A minibinder for an Erythrobacteraceae transcriptional regulator

The surface we are looking at is part helix and part loop. It offers small hydrophobic patches of leucine, proline and tyrosine, exposed backbone, and charged side chains, most of them positive. It belongs to a transcriptional regulator from Erythrobacteraceae, possibly just one domain of it, and a 66-residue minibinder covers it with two helices.

Here is the target: MNCESNPARKAFLRAHELAGGHSALARVCECTPGNIHQLVAKGSVLPGRHVLKVEAATGVPRYELRPDLYPRDDTPASQAFPPAADAAS

And here is the starting binder: SPEEEKEEKLDRIIEMLWVRLVQRLLRILRAMGLSNREAYKIIEKILKPMEKYVTKKAKEIMKAMQ

Predicted structure:
């Protein structure tokens, strides 16, 4: 489920391509190209802290990059990625 | 390498904190009656200064975990 058909993973790879590769995306995210390389190699999604910067640079929408953080208007936040464990507050 | 392992662990903790922060903010703002669109504008303003703060907290957590 996570890596093989993850739409967020696909959106990340599209943003990586649109940005122009590891070094270009690293400049957008203000991280190292090595960090981006690891994310691509390991089948990761875009880290949440980079989502808004990458959207601004590439046009790939936040709700595609991380729907668990930025659901579309018609998706409740709890349904997008419901917490299995409650907030033990 | 030990340096890469520490950075990956730190990044994982930062991600955990960031996800929790964003999802809780959205939940609170939606409970107040804001749409997702309205909530995102507020969340964007809150998140802009927060990366260094979340990084600092993540380092504290990683130190506590050994």
């Amino acid at each position: 489920m996570n890596c093989e058909s993850n739409p967020a993973r696909k959106a990340f790879l599209r943003a990586h391509e649109l940005a122009g590769g590891h070094s270009a995306l690293a400049r957008v995210c203000e991280c190292t190209p090595g960090n981006i390389h690891q994310l691509v190699a390991k089948g990761s999604v875009l880290p949440g802290r980079h989502v808004l910067k990458v959207e601004a640079a590439t046009g790939v929408p936040r709700y595609e990059l991380r729907p668990d953080l930025y659901p579309r208007d018609d998706t409740p936040a709890s349904q997008a990625f419901p917490p299995a464990a409650d907030a033990a507050s | 390498s030990p340096e890469e392992e520490k950075e990956e662990k730190l990044d994982r903790i930062i991600e955990m904190l960031w996800v929790r922060l964003v999802q809780r903010l959205l939940r609170i703002l939606r409970a107040m009656g804001l749409s997702n669109r309205e909530a995102y504008k507020i969340i964007e303003k809150i998140l802009k200064p927060m990366e260094k703060y979340v990084t600092k907290k993540a380092k504290e957590i990683m130190k506590a975990m050994q």

All the structures are generated by a model, and the effects on binding are predicted from them rather than measured. Each mutant is made from, and compared with, the best design so far, which we call the parent.

We begin with E15K and E44Q, which are predicted to leave the binder holding the target far less tightly. In the parent, E15 on helix 1 rests against target P47, hydrogen-bonds to the backbone of target G48 and forms a salt bridge with target R66. E44, on helix 2, meets target L52 and pairs with target R62. The mutant cannot be placed reliably. Removing two acids that face arginines, and making one of them a base, plausibly explains the loss, though we cannot apportion it. Neither change is kept.

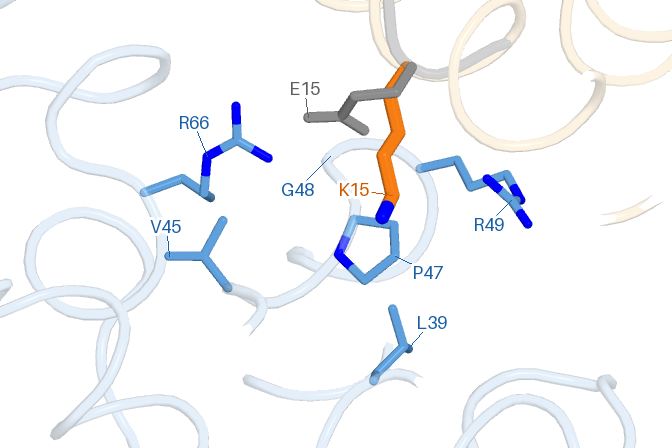
E15K, with the mutant laid onto the parent's pose, shows the old side chain in gray, the new in orange, and target residues including P47, G48 and R66 in blue. In every panel, a dashed line is a polar contact in that particular model; the text counts only contacts that most of the models share.

Next we assess D11N with L47Q, and this mutant is modelled to bind more strongly than the parent. On helix 1, D11 has a hydrogen bond to target N35 and a salt bridge to target R49; asparagine simply hydrogen-bonds to that arginine. Position 47, on helix 2, only grazes the target before and after. Elsewhere, binder R37 gains a salt bridge to target D73, while binder E44 loses its own and binder L26 and N36 lose contacts with target P71. These exchanges do not clearly explain the gain. Both changes are carried forward.

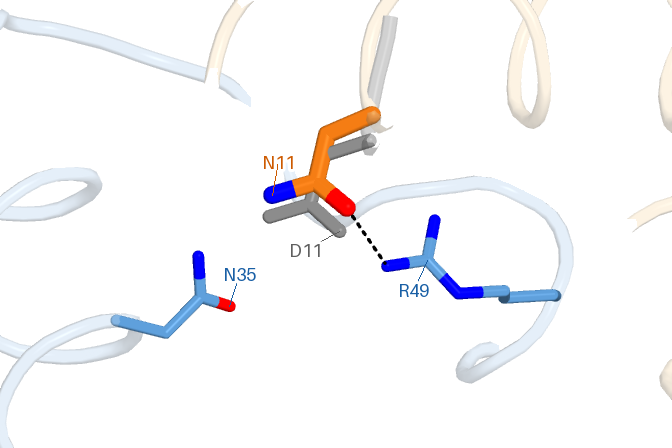
D11N is shown beside target N35 and R49.

If the binder now acquires Q23R and L26R, the complex is expected to be more stable. In the parent, both helix 1 residues merely brush the target around its D68 and L69. Binder R23 hydrogen-bonds to the backbone of target D68, and R26 to that of target L69. Arginine's reach and hydrogen-bond donors probably suit the exposed carbonyls of this loop, although binder N36, R37 and Y40 each give up a polar contact. This double mutant becomes the parent.

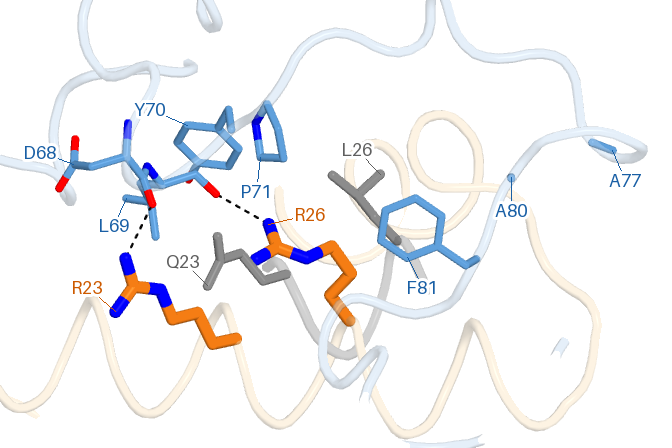
Q23R and L26R are shown with target residues including D68, L69, Y70 and P71.

W18F together with I42V disfavors binding in the prediction. W18, on helix 1, lies against target G48 and R49 and hydrogen-bonds to the glycine's backbone. Phenylalanine keeps the packing but has no ring NH to make that bond. Binder position 42 has no lasting contact with the target either way, so the missing bond is the likelier cause, though an effect within the binder remains possible. We keep the parent.

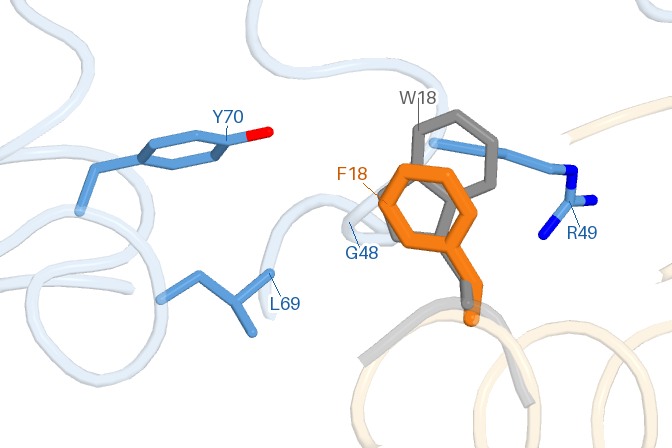
W18F is shown with target G48, R49, L69 and Y70.

E15D, by the model's estimate, leaves the binder attached about as tightly as before. The shorter acid no longer leans on target P47, but it still reaches the target's G48 backbone and R66. That suggests the polar contacts matter more than the extra methylene. With nothing gained, glutamate stays.

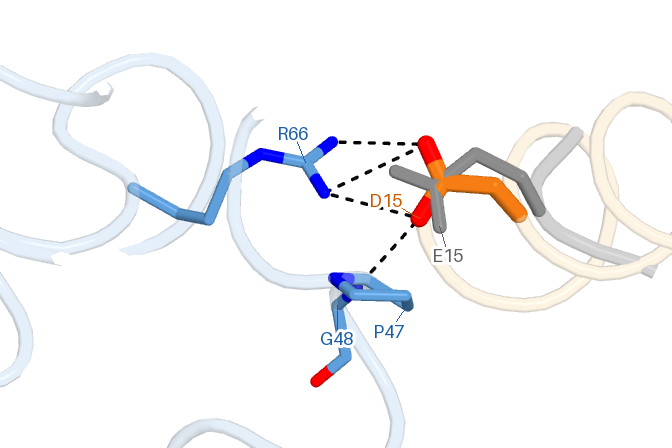
E15D is shown with target P47, G48 and R66.

For the mutant carrying E15L and R26L, predicted binding is far weaker than the parent's. There is no trustworthy pose to inspect, so we reason from what is removed. A leucine side chain can reproduce neither E15's bonds to target G48 and R66 nor R26's bond to the backbone of target L69. Either loss could contribute, and neither change is kept.

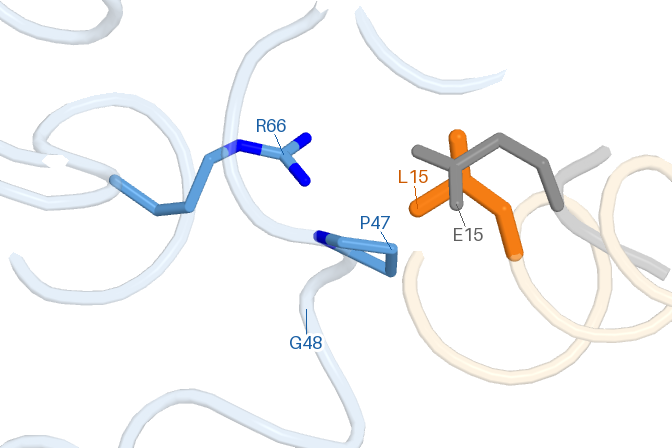
E15L is shown near target P47, G48 and R66.

Give the binder R30M and E44S, and the modelled complex is less stable. Position 30, on helix 1, makes no consistent contact with the target as either residue. Binder E44 only skims target L52 and A56 in this parent, and serine still skims the leucine. The contacts do not explain this result, and the parent stands.

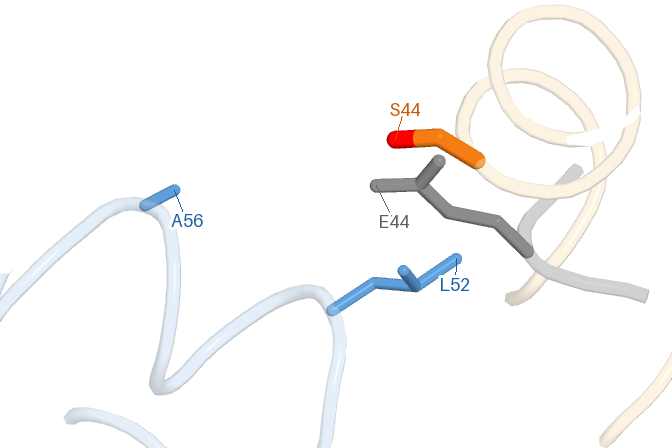
E44S is shown with target L52 and A56.

I43T and E51D, both on helix 2, are computed to work against binding. Binder I43 packs against target L52, whereas the smaller, more polar threonine hardly reaches it. Shortening E51 switches its salt bridge from target K53 to target R49. Among other adjustments, binder V22 comes away from target L69. Poorer hydrophobic cover is a reasonable explanation, but so is the redirected charge pair. We set both changes aside.

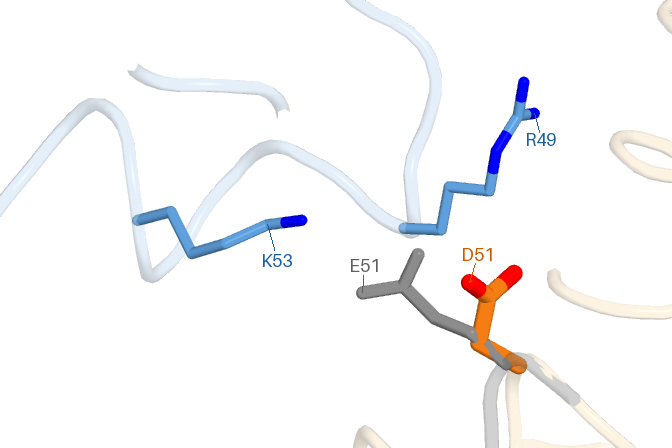
E51D is shown with target R49 and K53.

E8K combined with W18F is expected to loosen binding greatly. E8, early in helix 1, forms a salt bridge with target K42. The incoming lysine lies against target Q38 and brings its positive charge close to that same K42. Meanwhile, binder F18 again lacks the hydrogen bond to target G48. The drop exceeds that of the earlier W18F mutant, which suggests that repulsion adds to the cost. The parent is unchanged.

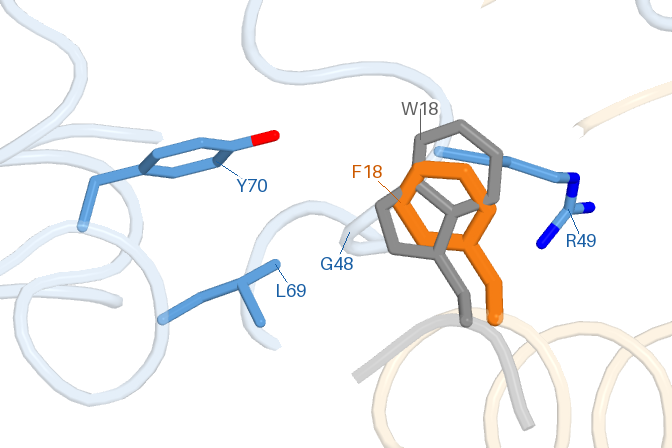
W18F, from the mutant that also carries E8K, is shown with target G48, R49, L69 and Y70.

When we assess W18F with E60A, the mutant is predicted to bind less strongly than the parent. Binder position 60 does not steadily engage the target before or after. Once more, phenylalanine preserves the packing and forfeits the bond to target G48, and new contacts elsewhere, such as binder Q47 to the backbone of target R49, do not rescue it. W18F has not been isolated, but its recurring losses with different partners point to the tryptophan's hydrogen bond. W18 stays.

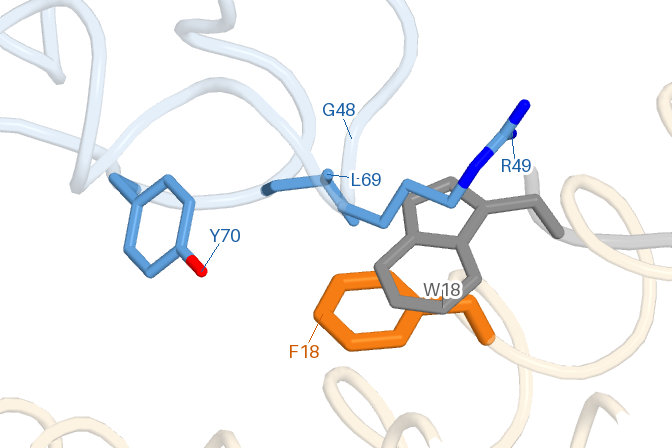
W18F, from the mutant that also carries E60A, is shown with target G48, R49, L69 and Y70.

Suppose the binder takes on Y40W alone: the computed complex becomes less stable. Y40, on helix 2, sits against target R62 and Y70. Tryptophan extends that contact to target P71 and R72, and the binder shifts its position, with several helix 1 contacts rearranging. The larger ring may be hard to accommodate here. Touching more of the target need not mean fitting it better, and we drop the change.

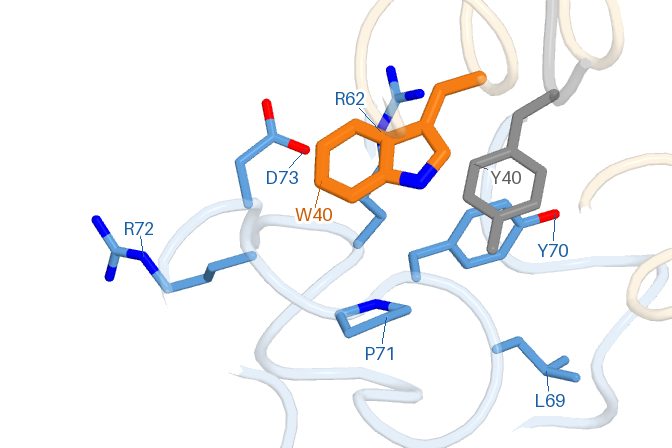
Y40W is shown with target residues including R62, Y70, P71 and R72.

Y40D, at the same position, favors binding in the model. Aspartate gives up the ring's contact with target Y70, but stays against target R62 and adds a salt bridge to it. Elsewhere, binder R23 trades its backbone bond for a salt bridge with target D68, binder R26 and E44 settle onto target P71 and L52, and binder V22 leaves target Y70. Those same rearrangements accompany Y40W, so the charge pair with target R62 is the more persuasive explanation. This mutant is our new parent.

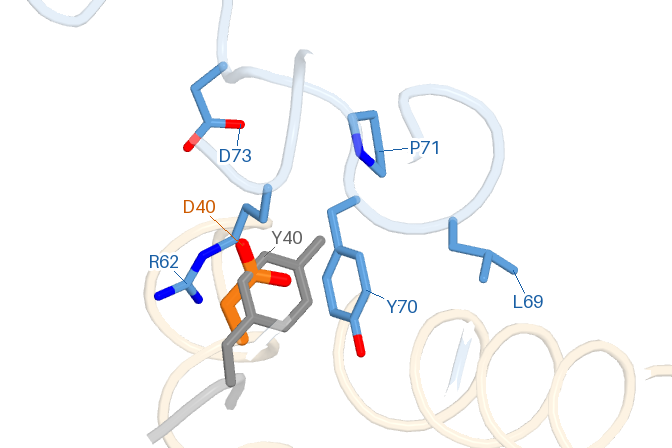
Y40D is shown with target R62, L69, Y70, P71 and D73.

E7M leaves predicted binding about as tight as it was. This helix 1 glutamate sits at the rim, just grazing target T32 and N35, and methionine grazes only the latter. There seems to be little at stake for either side chain, and we retain E7.

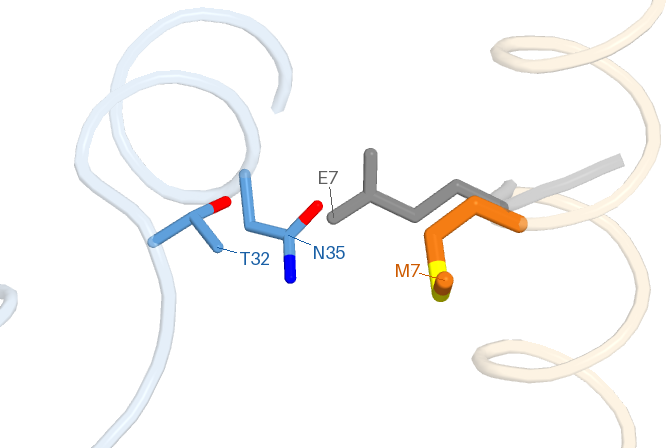
E7M is shown beside target T32 and N35.

Turning to E8L, we find a mutant modelled to bind about as strongly as the parent. The salt bridge to target K42 disappears, and leucine makes only glancing contact with target Q38. So the bridge appears dispensable. If E8K contributed to the earlier loss, the likely reason is the like charge it introduced. We continue with E8.

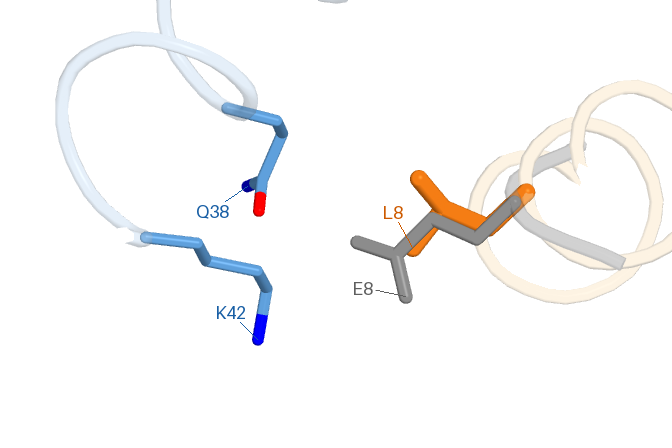
E8L is shown with target Q38 and K42.

With E15W and R26M in the binder, the complex is expected to be far less stable. Tryptophan lies against target V45 and P47 but makes neither of glutamate's bonds to target G48 and R66. Methionine meets target F81 in place of arginine's contacts with target L69 and P71. The whole pose moves, and binder E8 and E44 lose their contacts too. Hydrophobic packing seems a poor substitute for these polar bonds, and both changes are discarded.

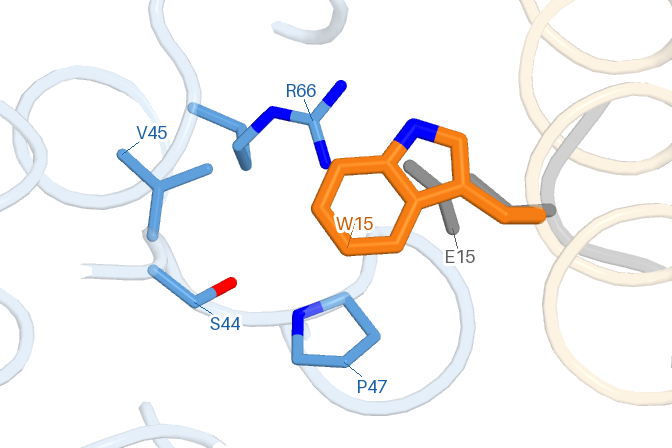
E15W is shown with the parent laid onto the mutant's pose, near target S44, V45, P47 and R66.

E7A and E51Q together have a roughly neutral influence on computed binding. Alanine gives up E7's faint contact with target T32 and N35. On helix 2, glutamine loses E51's salt bridge to target K53 and lies against target R49 instead. Either that bridge contributes little or the new packing makes up for it. We stay with the parent.

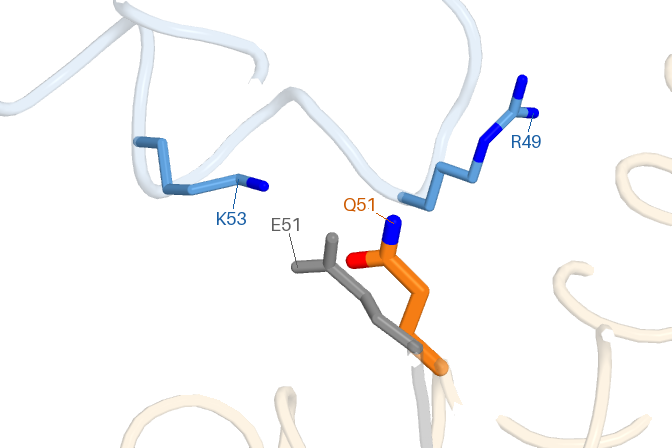
E51Q is shown with target R49 and K53.

R26L on its own is predicted to leave the binder less tightly bound. Arginine bonds to the backbone of target L69 and rests on target P71, while leucine only brushes target L69, Y70 and F81. This return to the starting residue isolates position 26 and supports the idea that arginine's hold on the loop contributes by itself. R26 remains.

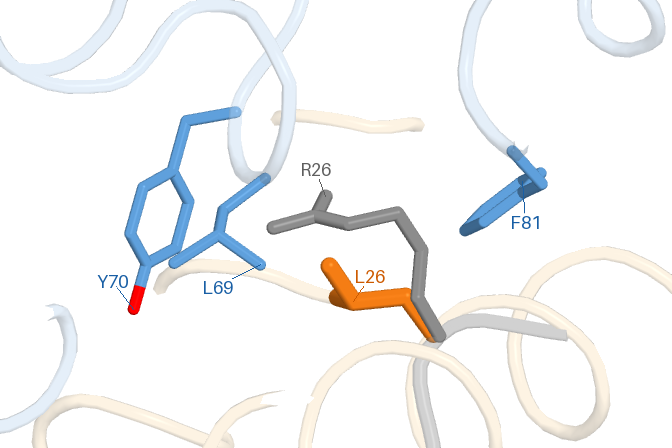
R26L is shown with the parent laid onto the mutant's pose, near target L69, Y70 and F81.

We assess E15Q, and the mutant is modelled to bind far less strongly than the parent. Glutamine is nearly the same size as glutamate and still rests on target P47, but it loses both the hydrogen bond to target G48 and the salt bridge to target R66. E15D does the reverse at no apparent cost, so the carboxylate seems to be what counts. Glutamate is retained.

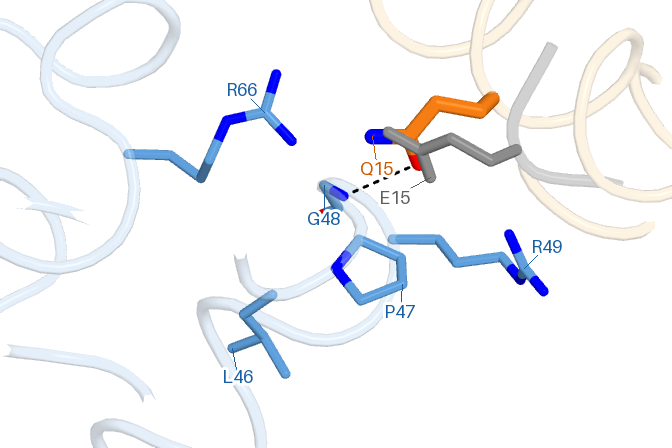
E15Q is shown with target L46, P47, G48, R49 and R66.

The best design overall carries D11N, Q23R, L26R, Y40D and L47Q. It is predicted to bind far better than the starting binder, and its interface is modelled with confidence.

Here is its sequence: SPEEEKEEKLNRIIEMLWVRLVRRLRRILRAMGLSNREADKIIEKIQKPMEKYVTKKAKEIMKAMQ

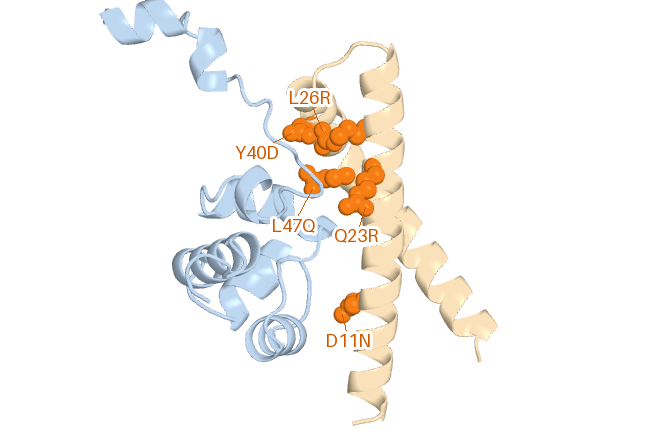
The final complex is shown with the target in pale blue, the binder in pale orange, and the side chains that differ from the start as orange spheres.

So what does this target want from a binder? Above all, the predictions favor an acid at binder position 15, glutamate or aspartate, reaching target R66 and the backbone of target G48. They favor tryptophan at 18, probably for its hydrogen bond to that same glycine, and arginine at 26, holding the target's loop at L69 and P71. Arginine at 23 pairs with target D68, though its contribution is never isolated. On helix 2, they favor aspartate at 40, facing target R62, and, more tentatively, keeping binder I43 and E44 beside target L52.

Binder positions 7, 8 and 51 appear to tolerate the uncharged replacements tried. What the predictions steer us away from is losing the acid at 15, phenylalanine at 18, a hydrophobic residue at 26, a larger ring at 40 and, probably, a positive charge at 8 next to target K42.